# Designing a nanobody against a PerC family regulator

Our target is a PerC family transcriptional regulator from Escherichia coli.

Here is its sequence: MSTQKRRLEAVEDLIALKLEVAGCWRRASARWLTVMGEADITDAQREWLLRRREYCMSQIMPPGKVNSEK

And here is the starting nanobody, numbered sequentially along the chain: DVQLVESGGGLVNPGGSLRLSCAASGRTSYTKYMGWFRQAPGKEREFVVAIDRDGSTKDAVSLEGRFTISRDNAKNTVYLQINSLRPEDTAVYYCASLLGAGSSGAVNDFLYHYWGQGTLVTVSS

Folding the sequences together gives this model.
């Protein structure tokens, strides 16, 4: 079993970055998923993309617990 | 792409001061934060300080008062002023660029896209 630290390699995608800048976190996460499916993505890039998508999703959650829905 | 070039590292005596520079070039319009991180031998990389596009800063609480970030927008350069240097400040210092993201990402090295090669600061014991 490997005990090595994982290496992360960032991926630049202008479409996803524009969506993040606009505050469109759900659409940015979906765009990063599309990027993850490209044929030339390495394992290090895939791990980075997974963490980036988690970050995007965390930005659309309201802070704390709220009962504003239904 | 963004290119980052650090400079200003070197050997200093305890109690001394040093100013590091990080010149950025390329597509900087999506940069949310410019940050400084450091890694001492045998230790994990740690956050030092960051500055956003509006000039607001975040700094590591444990380093309060000794590490100051500033920016020269005309030169696309950020600076790290290190005062009252101690032997435990010996490390490789890295400049990094965080593209996109929100302000909550500034302390998370995993989110930064571009990194300089680092500049070594050695504080004699």
């Amino acid at each position: 079993m490997s005990t090595q630290k994982r290496r992360l390699e960032a991926v630049e995608d202008l479409i996803a970055l524009k969506l993040e800048v606009a505050g469109c976190w759900r659409r940015a996460s979906a765009r990063w998923l599309t990027v993850m499916g490209e044929a030339d993505i390495t394992d290090a890039q895939r791990e980075w993309l997974l963490r980036r998508r988690e970050y995007c999703m965390s930005q659309i959650m309201p802070p704390g617990k709220v009962n504003s829905e239904k | 792409d963004v290119q980052l070039v650090e400079s200003g590292g070197g050997l200093v005596n305890p109690g001394g001061s040093l100013r590091l520079s990080c010149a950025a070039s390329g597509r900087t319009s999506y940069t949310k934060y410019m940050g400084w991180f450091r890694q001492a031998p045998g230790k994990e990389r740690e956050f030092v300080v960051a500055i956003d596009r509006d000039g607001s800063t975040k700094d590591a609480v444990s380093l309060e008062g000794r590490f100051t970030i500033s920016r020269d927008n005309a030169k696309n350069t950020v600076y790290l002023q290190i005062n009252s240097l101690r032997p435990e400040d010996t490390a490789v210092y890295y400049c990094a660029s965080l593209l996109g993201a929100g302000s909550s990402g500034a302390v998370n090295d995993f989110l930064y896209h571009y990194w300089g090669q680092g500049t070594l600061v050695t504080v004699s014991s």

All the structures and binding effects we discuss are computed, and none is measured.

1. We begin with G100Y, in the binder's CDR3 loop, and predicted affinity decreases. G100 lies just within reach of the target's L17, E20, V21 and R52, and with tyrosine there, the model finds no reliable way to place the nanobody. A large ring probably has too little room. The starting design remains the template, our name for the best design so far, on which each variant is built and against which it is judged.

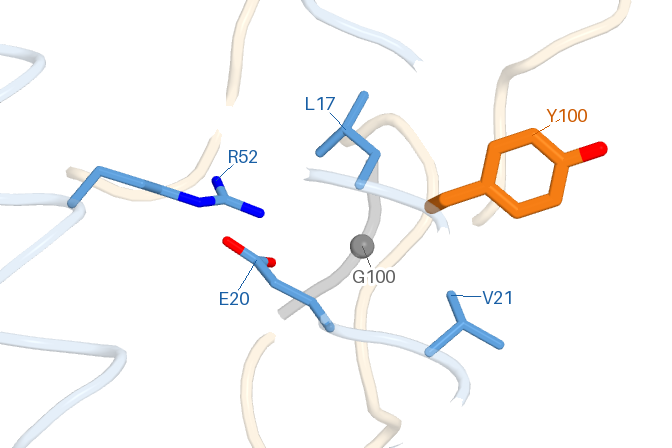
G100Y beside target residues L17, E20, V21 and R52, with the old side chain in gray, the new one in orange and the target's residues in blue. These views use one predicted model apiece and draw its polar contacts as dashes; the discussion ignores those that don't recur across predictions.

2. Next door, L99D gives a lower predicted affinity. The binder's leucine rests against the target's E12 and L17, while its backbone hydrogen-bonds to the target's R52. The variant has no dependable bound structure, but we can infer a mismatch: aspartate removes a nonpolar surface and brings a negative charge toward a glutamate.

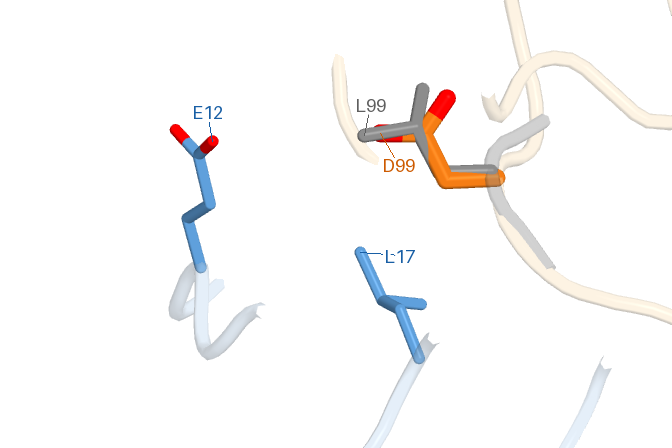
L99D, shown with the target's E12 and L17.

3. With L99M+A101M, predicted affinity decreases. In the template, L99 touches the target's E12 and L17, and A101 lies against the target's Y55 with a backbone hydrogen bond to E20. The two methionines leave the binding arrangement uncertain. Long, flexible side chains may fit this stretch poorly, though we cannot say which mutation is responsible.

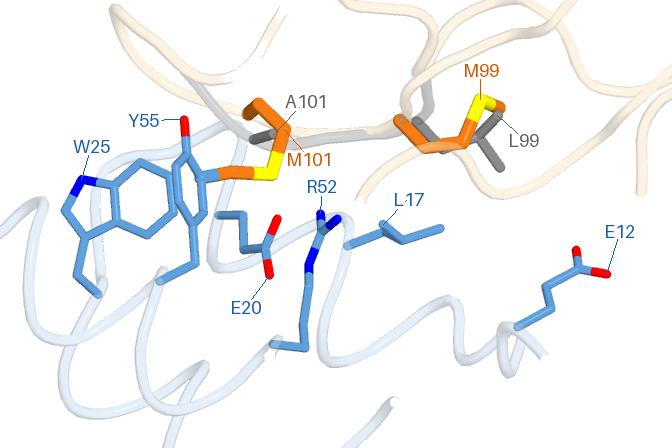
L99M+A101M among target residues E12, L17, E20, W25, R52 and Y55.

4. Further along CDR3 comes F110V, and predicted affinity increases greatly. Phenylalanine touches the target's L8 and R51; valine gives up R51 but keeps L8 and the backbone hydrogen bond to the target's W48. Elsewhere, the binder's A101 now nestles against the target's E20 and W25 and trades its packing with Y55 for a backbone hydrogen bond, while the binder's G102 and S104 lose their bonds to that tyrosine. Perhaps the smaller side chain lets the whole loop settle more comfortably. This variant becomes the template.

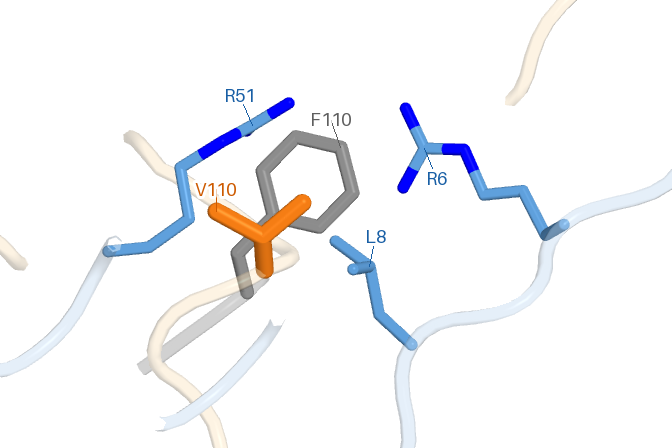
F110V, with the target's R6, L8 and R51.

5. Now take Y30K+L99D, for which predicted affinity is much lower. The binder's Y30, in CDR1, leans on the target's L14 and K18, and its L99 on the target's E12 and L17. No trustworthy complex emerges once both are replaced. L99D is already unfavorable alone in the starting design, so we learn little about the lysine.

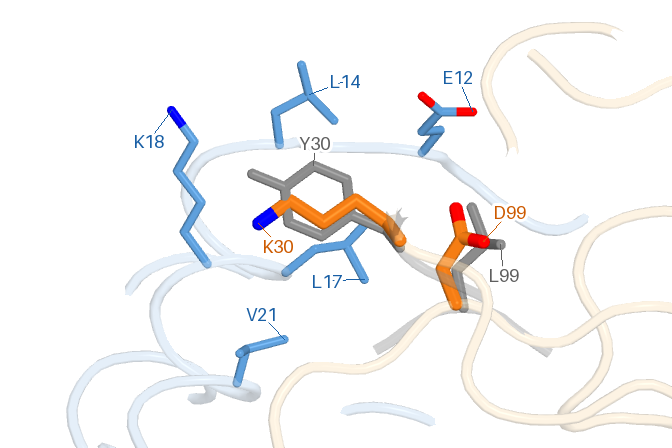
Y30K+L99D laid onto the earlier design's pose, near target residues E12, L14, L17, K18 and V21.

6. G102S+S104H changes the middle of CDR3, and predicted affinity decreases sharply. The template's G102 only grazes the target's W25, Y55 and Q59, and its S104 hydrogen-bonds to that same Q59. The variant cannot be placed with any certainty. Histidine might disturb the bond, or serine might alter the turn of the loop, and the pair does not let us separate these possibilities.

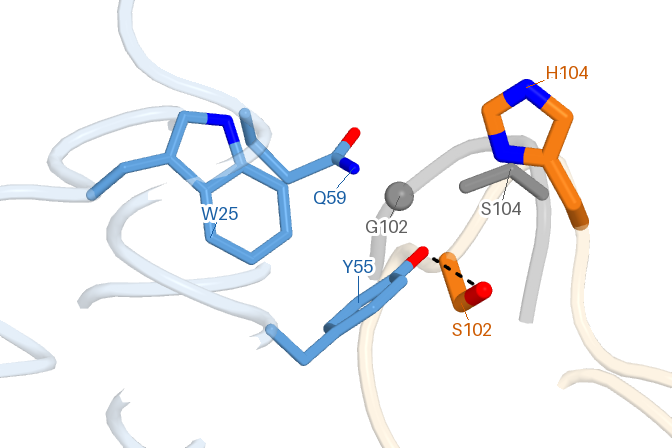
G102S+S104H alongside the target's W25, Y55 and Q59.

7. For S104E+L111F, predicted affinity is far lower. Glutamate preserves the hydrogen bond to the target's Q59. Phenylalanine spreads over the target's R51, R52 and Y55, whereas leucine touches Y55 and makes a backbone hydrogen bond to R52. That bond disappears, as do backbone bonds from the binder's A101 and S103 to the target's Y55 and Q59, respectively. Broader packing seems not to repay the lost bonds, although neither mutation is tested alone.

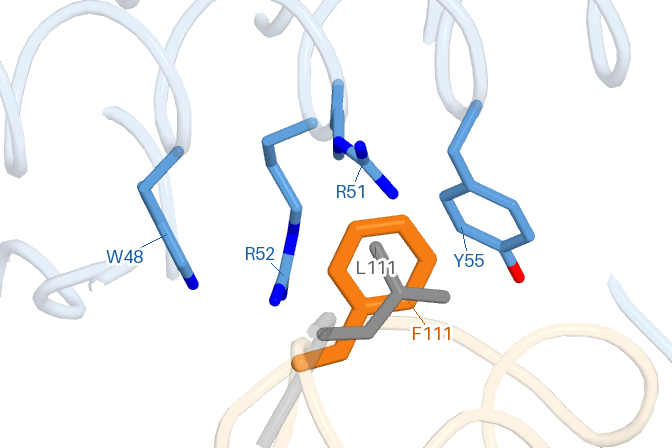
L111F against target residues W48, R51, R52 and Y55.

8. Back in CDR1 we have Y30R, and predicted affinity increases. Arginine keeps the tyrosine's contact with the target's L14, drops the one with K18, and forms a salt bridge with the target's E12. Pairing with that acidic side chain plausibly explains the gain. Other contacts shift too: the binder's R27 leaves the target's L14, its A101 moves its packing from the target's E20 and W25 to Y55, and its G102 and G105 gain backbone hydrogen bonds to that tyrosine. The template now carries Y30R+F110V.

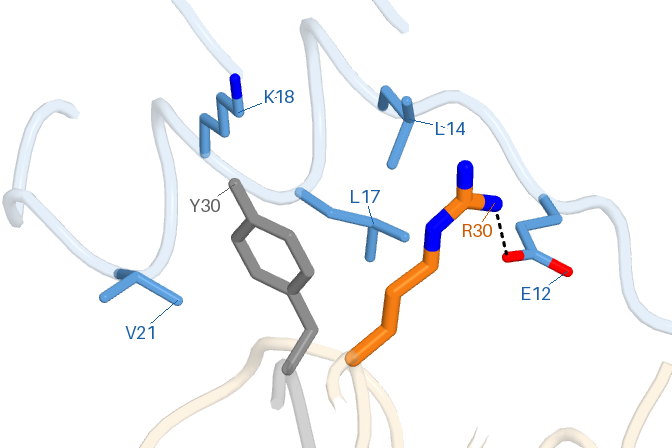
Y30R, surrounded by the target's E12, L14, L17, K18 and V21.

9. G100A+D109A, both in CDR3, brings a large decrease in predicted affinity. The binder's G100 skims the target's L17, E20, V21 and R52, while its D109 has no lasting contact with the target. The model offers no convincing complex for the variant. Crowding at position 100 would agree with G100Y, but losing the aspartate could also change the loop's shape.

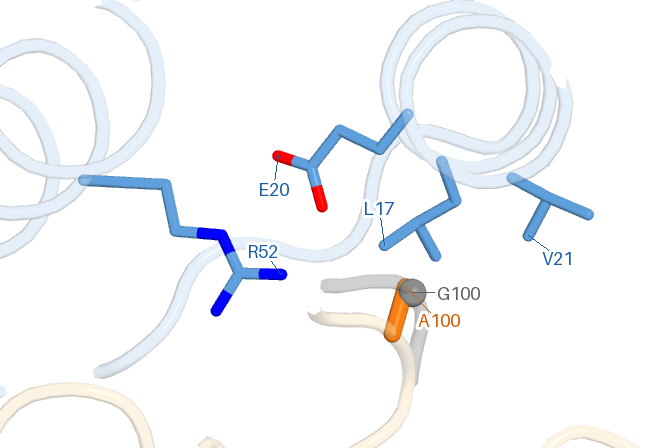
G100A near target residues L17, E20, V21 and R52.

10. With L99I+D109N, predicted affinity is much lower, and the bound arrangement is unresolved. Both mutations look conservative. Isoleucine, however, branches closer to the backbone than leucine and may fit less well against the target's E12 and L17. The binder's D109 has no steady partner on the target, so contacts cannot explain any part it plays.

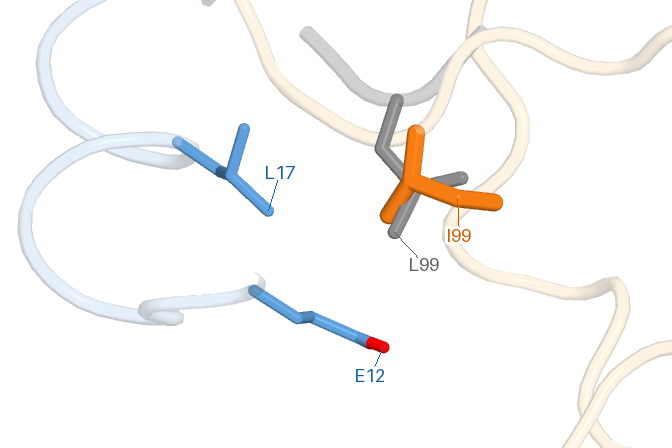
L99I superimposed on the earlier design's pose, with the target's E12 and L17.

11. We move to H113F, near the end of CDR3, where predicted affinity decreases steeply. Histidine sits against the target's A10, E12 and W48 and hydrogen-bonds to the backbone of the target's V11. We have no reliable picture of the variant's contacts, but phenylalanine lacks the ring nitrogens needed for that bond. This suggests that an aromatic ring alone is not enough.

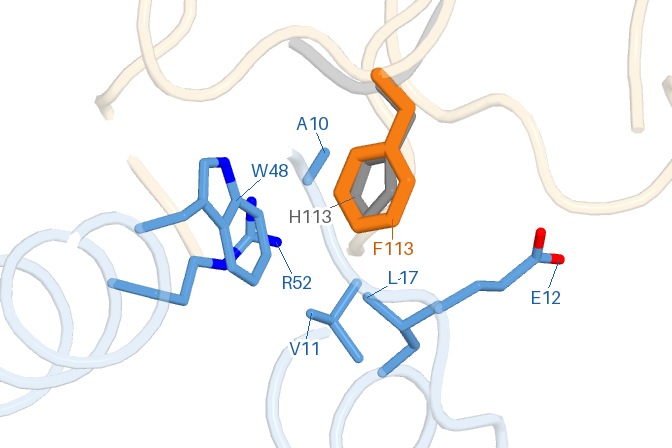
H113F laid onto the earlier design's pose, among target residues A10, V11, E12, L17, W48 and R52.

12. R30L+L99V has a far lower predicted affinity than the template, and no well-defined position on the target. Leucine cannot make the salt bridge that the binder's R30 forms with the target's E12, and valine has less reach toward the target's E12 and L17 than the leucine it replaces. Either loss could matter, and both involve the same glutamate.

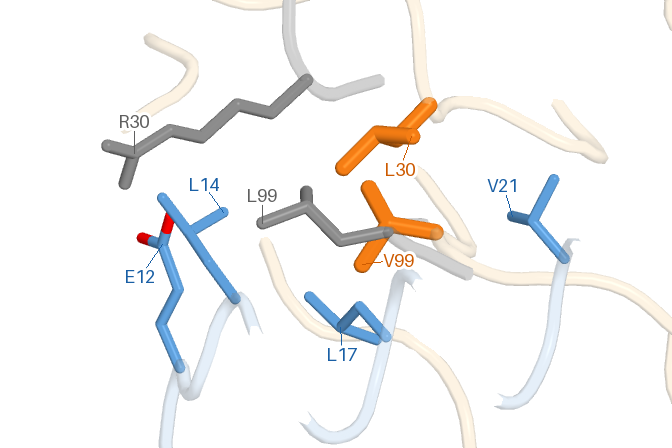
R30L+L99V with the target's E12, L14, L17 and V21.

13. What about L111P? Predicted affinity decreases greatly. The binder's L111 lies against the target's R52 and Y55, with a backbone hydrogen bond to that arginine, and the proline variant yields no credible complex. Proline restricts the backbone and offers a shorter nonpolar surface, so it probably upsets both kinds of contact.

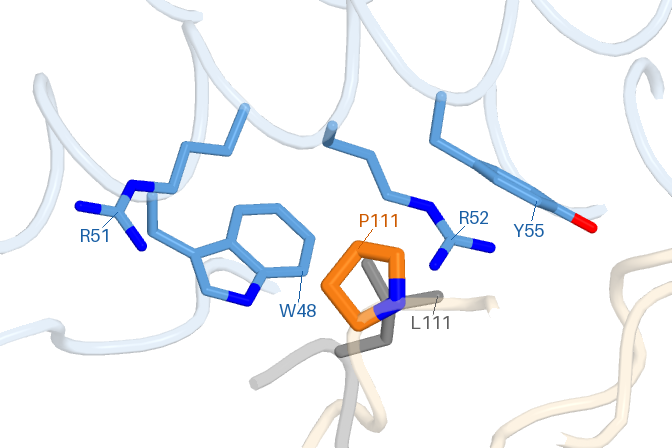
L111P beside target residues W48, R51, R52 and Y55.

14. With G102N+N108I, both in CDR3, predicted affinity is higher. The binder's N102 keeps the glycine's backbone hydrogen bond to the target's Y55, adds side-chain bonds to Y55 and Q59, and rests against W25. Binder position 108 goes from no steady contact to lightly brushing the target's R51 and Y55. Meanwhile, the binder's G105 loses its bond to that tyrosine, its H113 stops packing against the target's E12, and its D1 no longer sits near that like-charged glutamate. The asparagine's bonds are an appealing explanation, but no variant isolates them. Both mutations join the template.

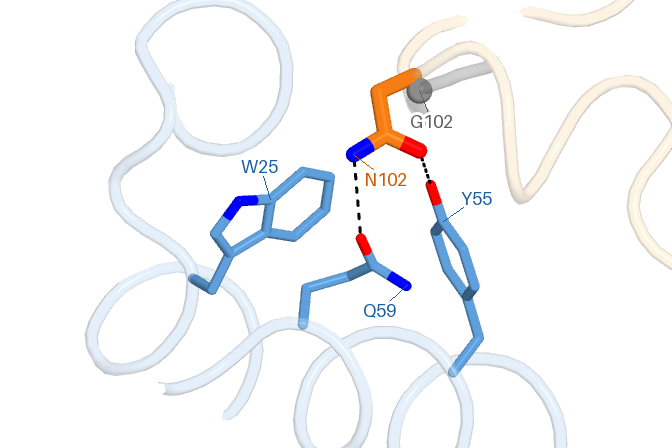
G102N, shown with the target's W25, Y55 and Q59.

15. Next is I108F+Y112R, and predicted affinity decreases a great deal. Both binder positions are peripheral: I108 just reaches the target's R51 and Y55, and Y112 just reaches the target's A10. The variant's placement is uncertain, and such faint contacts do not explain so large an effect.

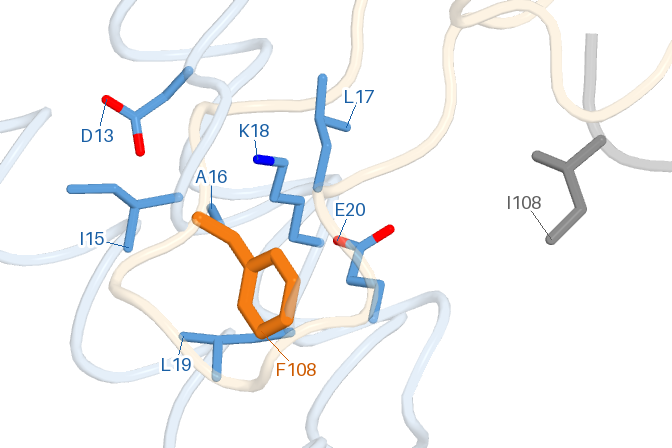
I108F overlaid on the earlier design's pose, with target residues D13, I15, A16, L17, K18, L19 and E20.

16. K32Y+L98Y puts a tyrosine into both CDR1 and CDR3, and predicted affinity is much lower. In the template, K32 lies against the target's V21, and L98 makes only glancing contact with the target's R52. The model cannot settle on a complex for the variant. The rings may crowd the interface or the loops themselves, but we cannot divide the effect between them.

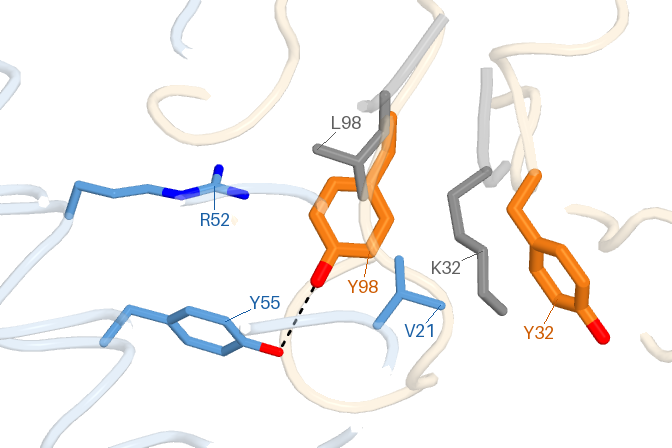
K32Y+L98Y near the target's V21, R52 and Y55.

17. For S103E, predicted affinity is essentially unchanged. Neither serine nor glutamate makes a persistent contact with the target from this CDR3 position, which is probably why the added length and charge are tolerated. The template keeps its serine.

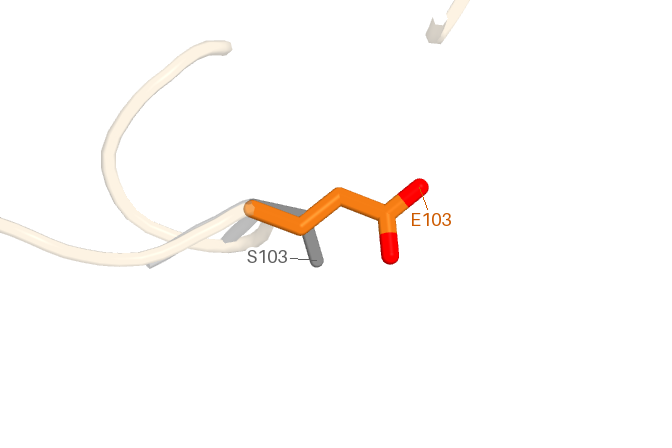
S103E, with no target residue close enough to be drawn.

18. With H113Y, predicted affinity decreases sharply. The template's histidine touches the target's A10 and W48 and hydrogen-bonds to the backbone of V11, whereas tyrosine gives no dependable bound structure. Tyrosine can form hydrogen bonds, but its hydroxyl lies farther out, on a larger ring. Together with H113F, this suggests that the site needs a compact ring with a precisely placed polar atom.

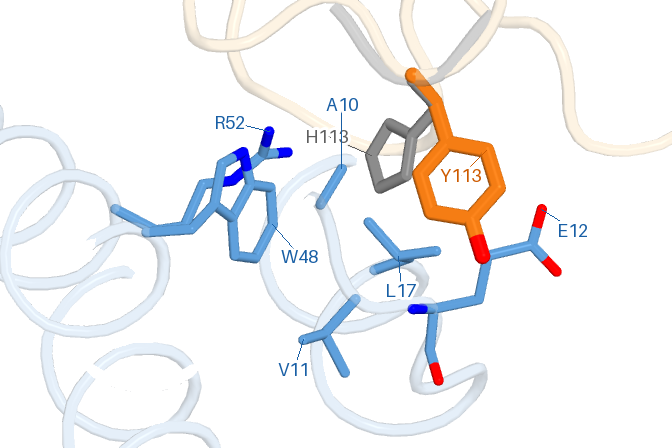
H113Y laid onto the earlier design's pose, among the target's A10, V11, E12, L17, W48 and R52.

The best design overall is therefore Y30R+G102N+N108I+F110V. Its predicted affinity is far higher than that of the starting nanobody, and its modelled interface is well defined.

Here is its sequence: DVQLVESGGGLVNPGGSLRLSCAASGRTSRTKYMGWFRQAPGKEREFVVAIDRDGSTKDAVSLEGRFTISRDNAKNTVYLQINSLRPEDTAVYYCASLLGANSSGAVIDVLYHYWGQGTLVTVSS

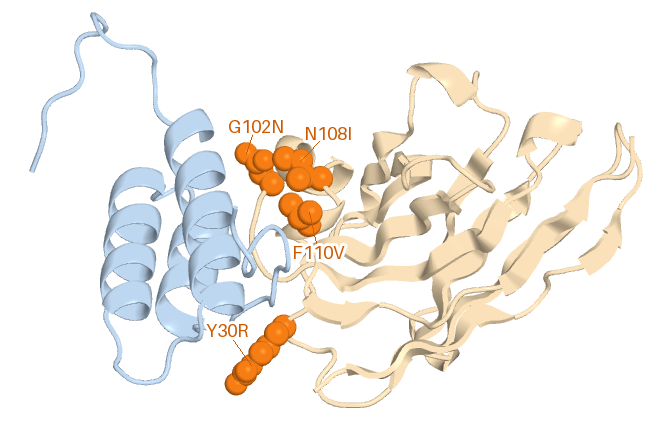
The whole final complex, with the target in pale blue, the binder in pale orange and the side chains that differ from the start as orange spheres.

So what does this target want from a binder? The predictions favor an interface carried mostly by CDR3. They favor leucine at 99 against the target's E12 and L17, valine over phenylalanine at 110 beside the target's L8, and histidine at 113 bonded to the backbone of the target's V11. The loop's shape seems to matter as well, since the backbones of the binder's L99, A101, N102, V110 and L111 make hydrogen bonds to the target's E20, W48, R52 and Y55.

Around this core, the predictions favor arginine at binder position 30, paired with the target's E12, which the binder's Y114 also contacts. The target's Y55 and Q59 appear to suit small, neutral polar partners such as the binder's N102 and S104, though the evidence for N102 comes only together with I108. The binder's A101 and L111 supply nonpolar contact with that tyrosine, and its K32 rests on the target's V21.

The clearest things to avoid in the binder, as the predictions have it, are aspartate at 99, tyrosine at 100, proline at 111, and phenylalanine or tyrosine at 113. Paired mutations argue more tentatively against other replacements at 99 and 100, and against extra bulk that comes at the expense of the loop's backbone hydrogen bonds.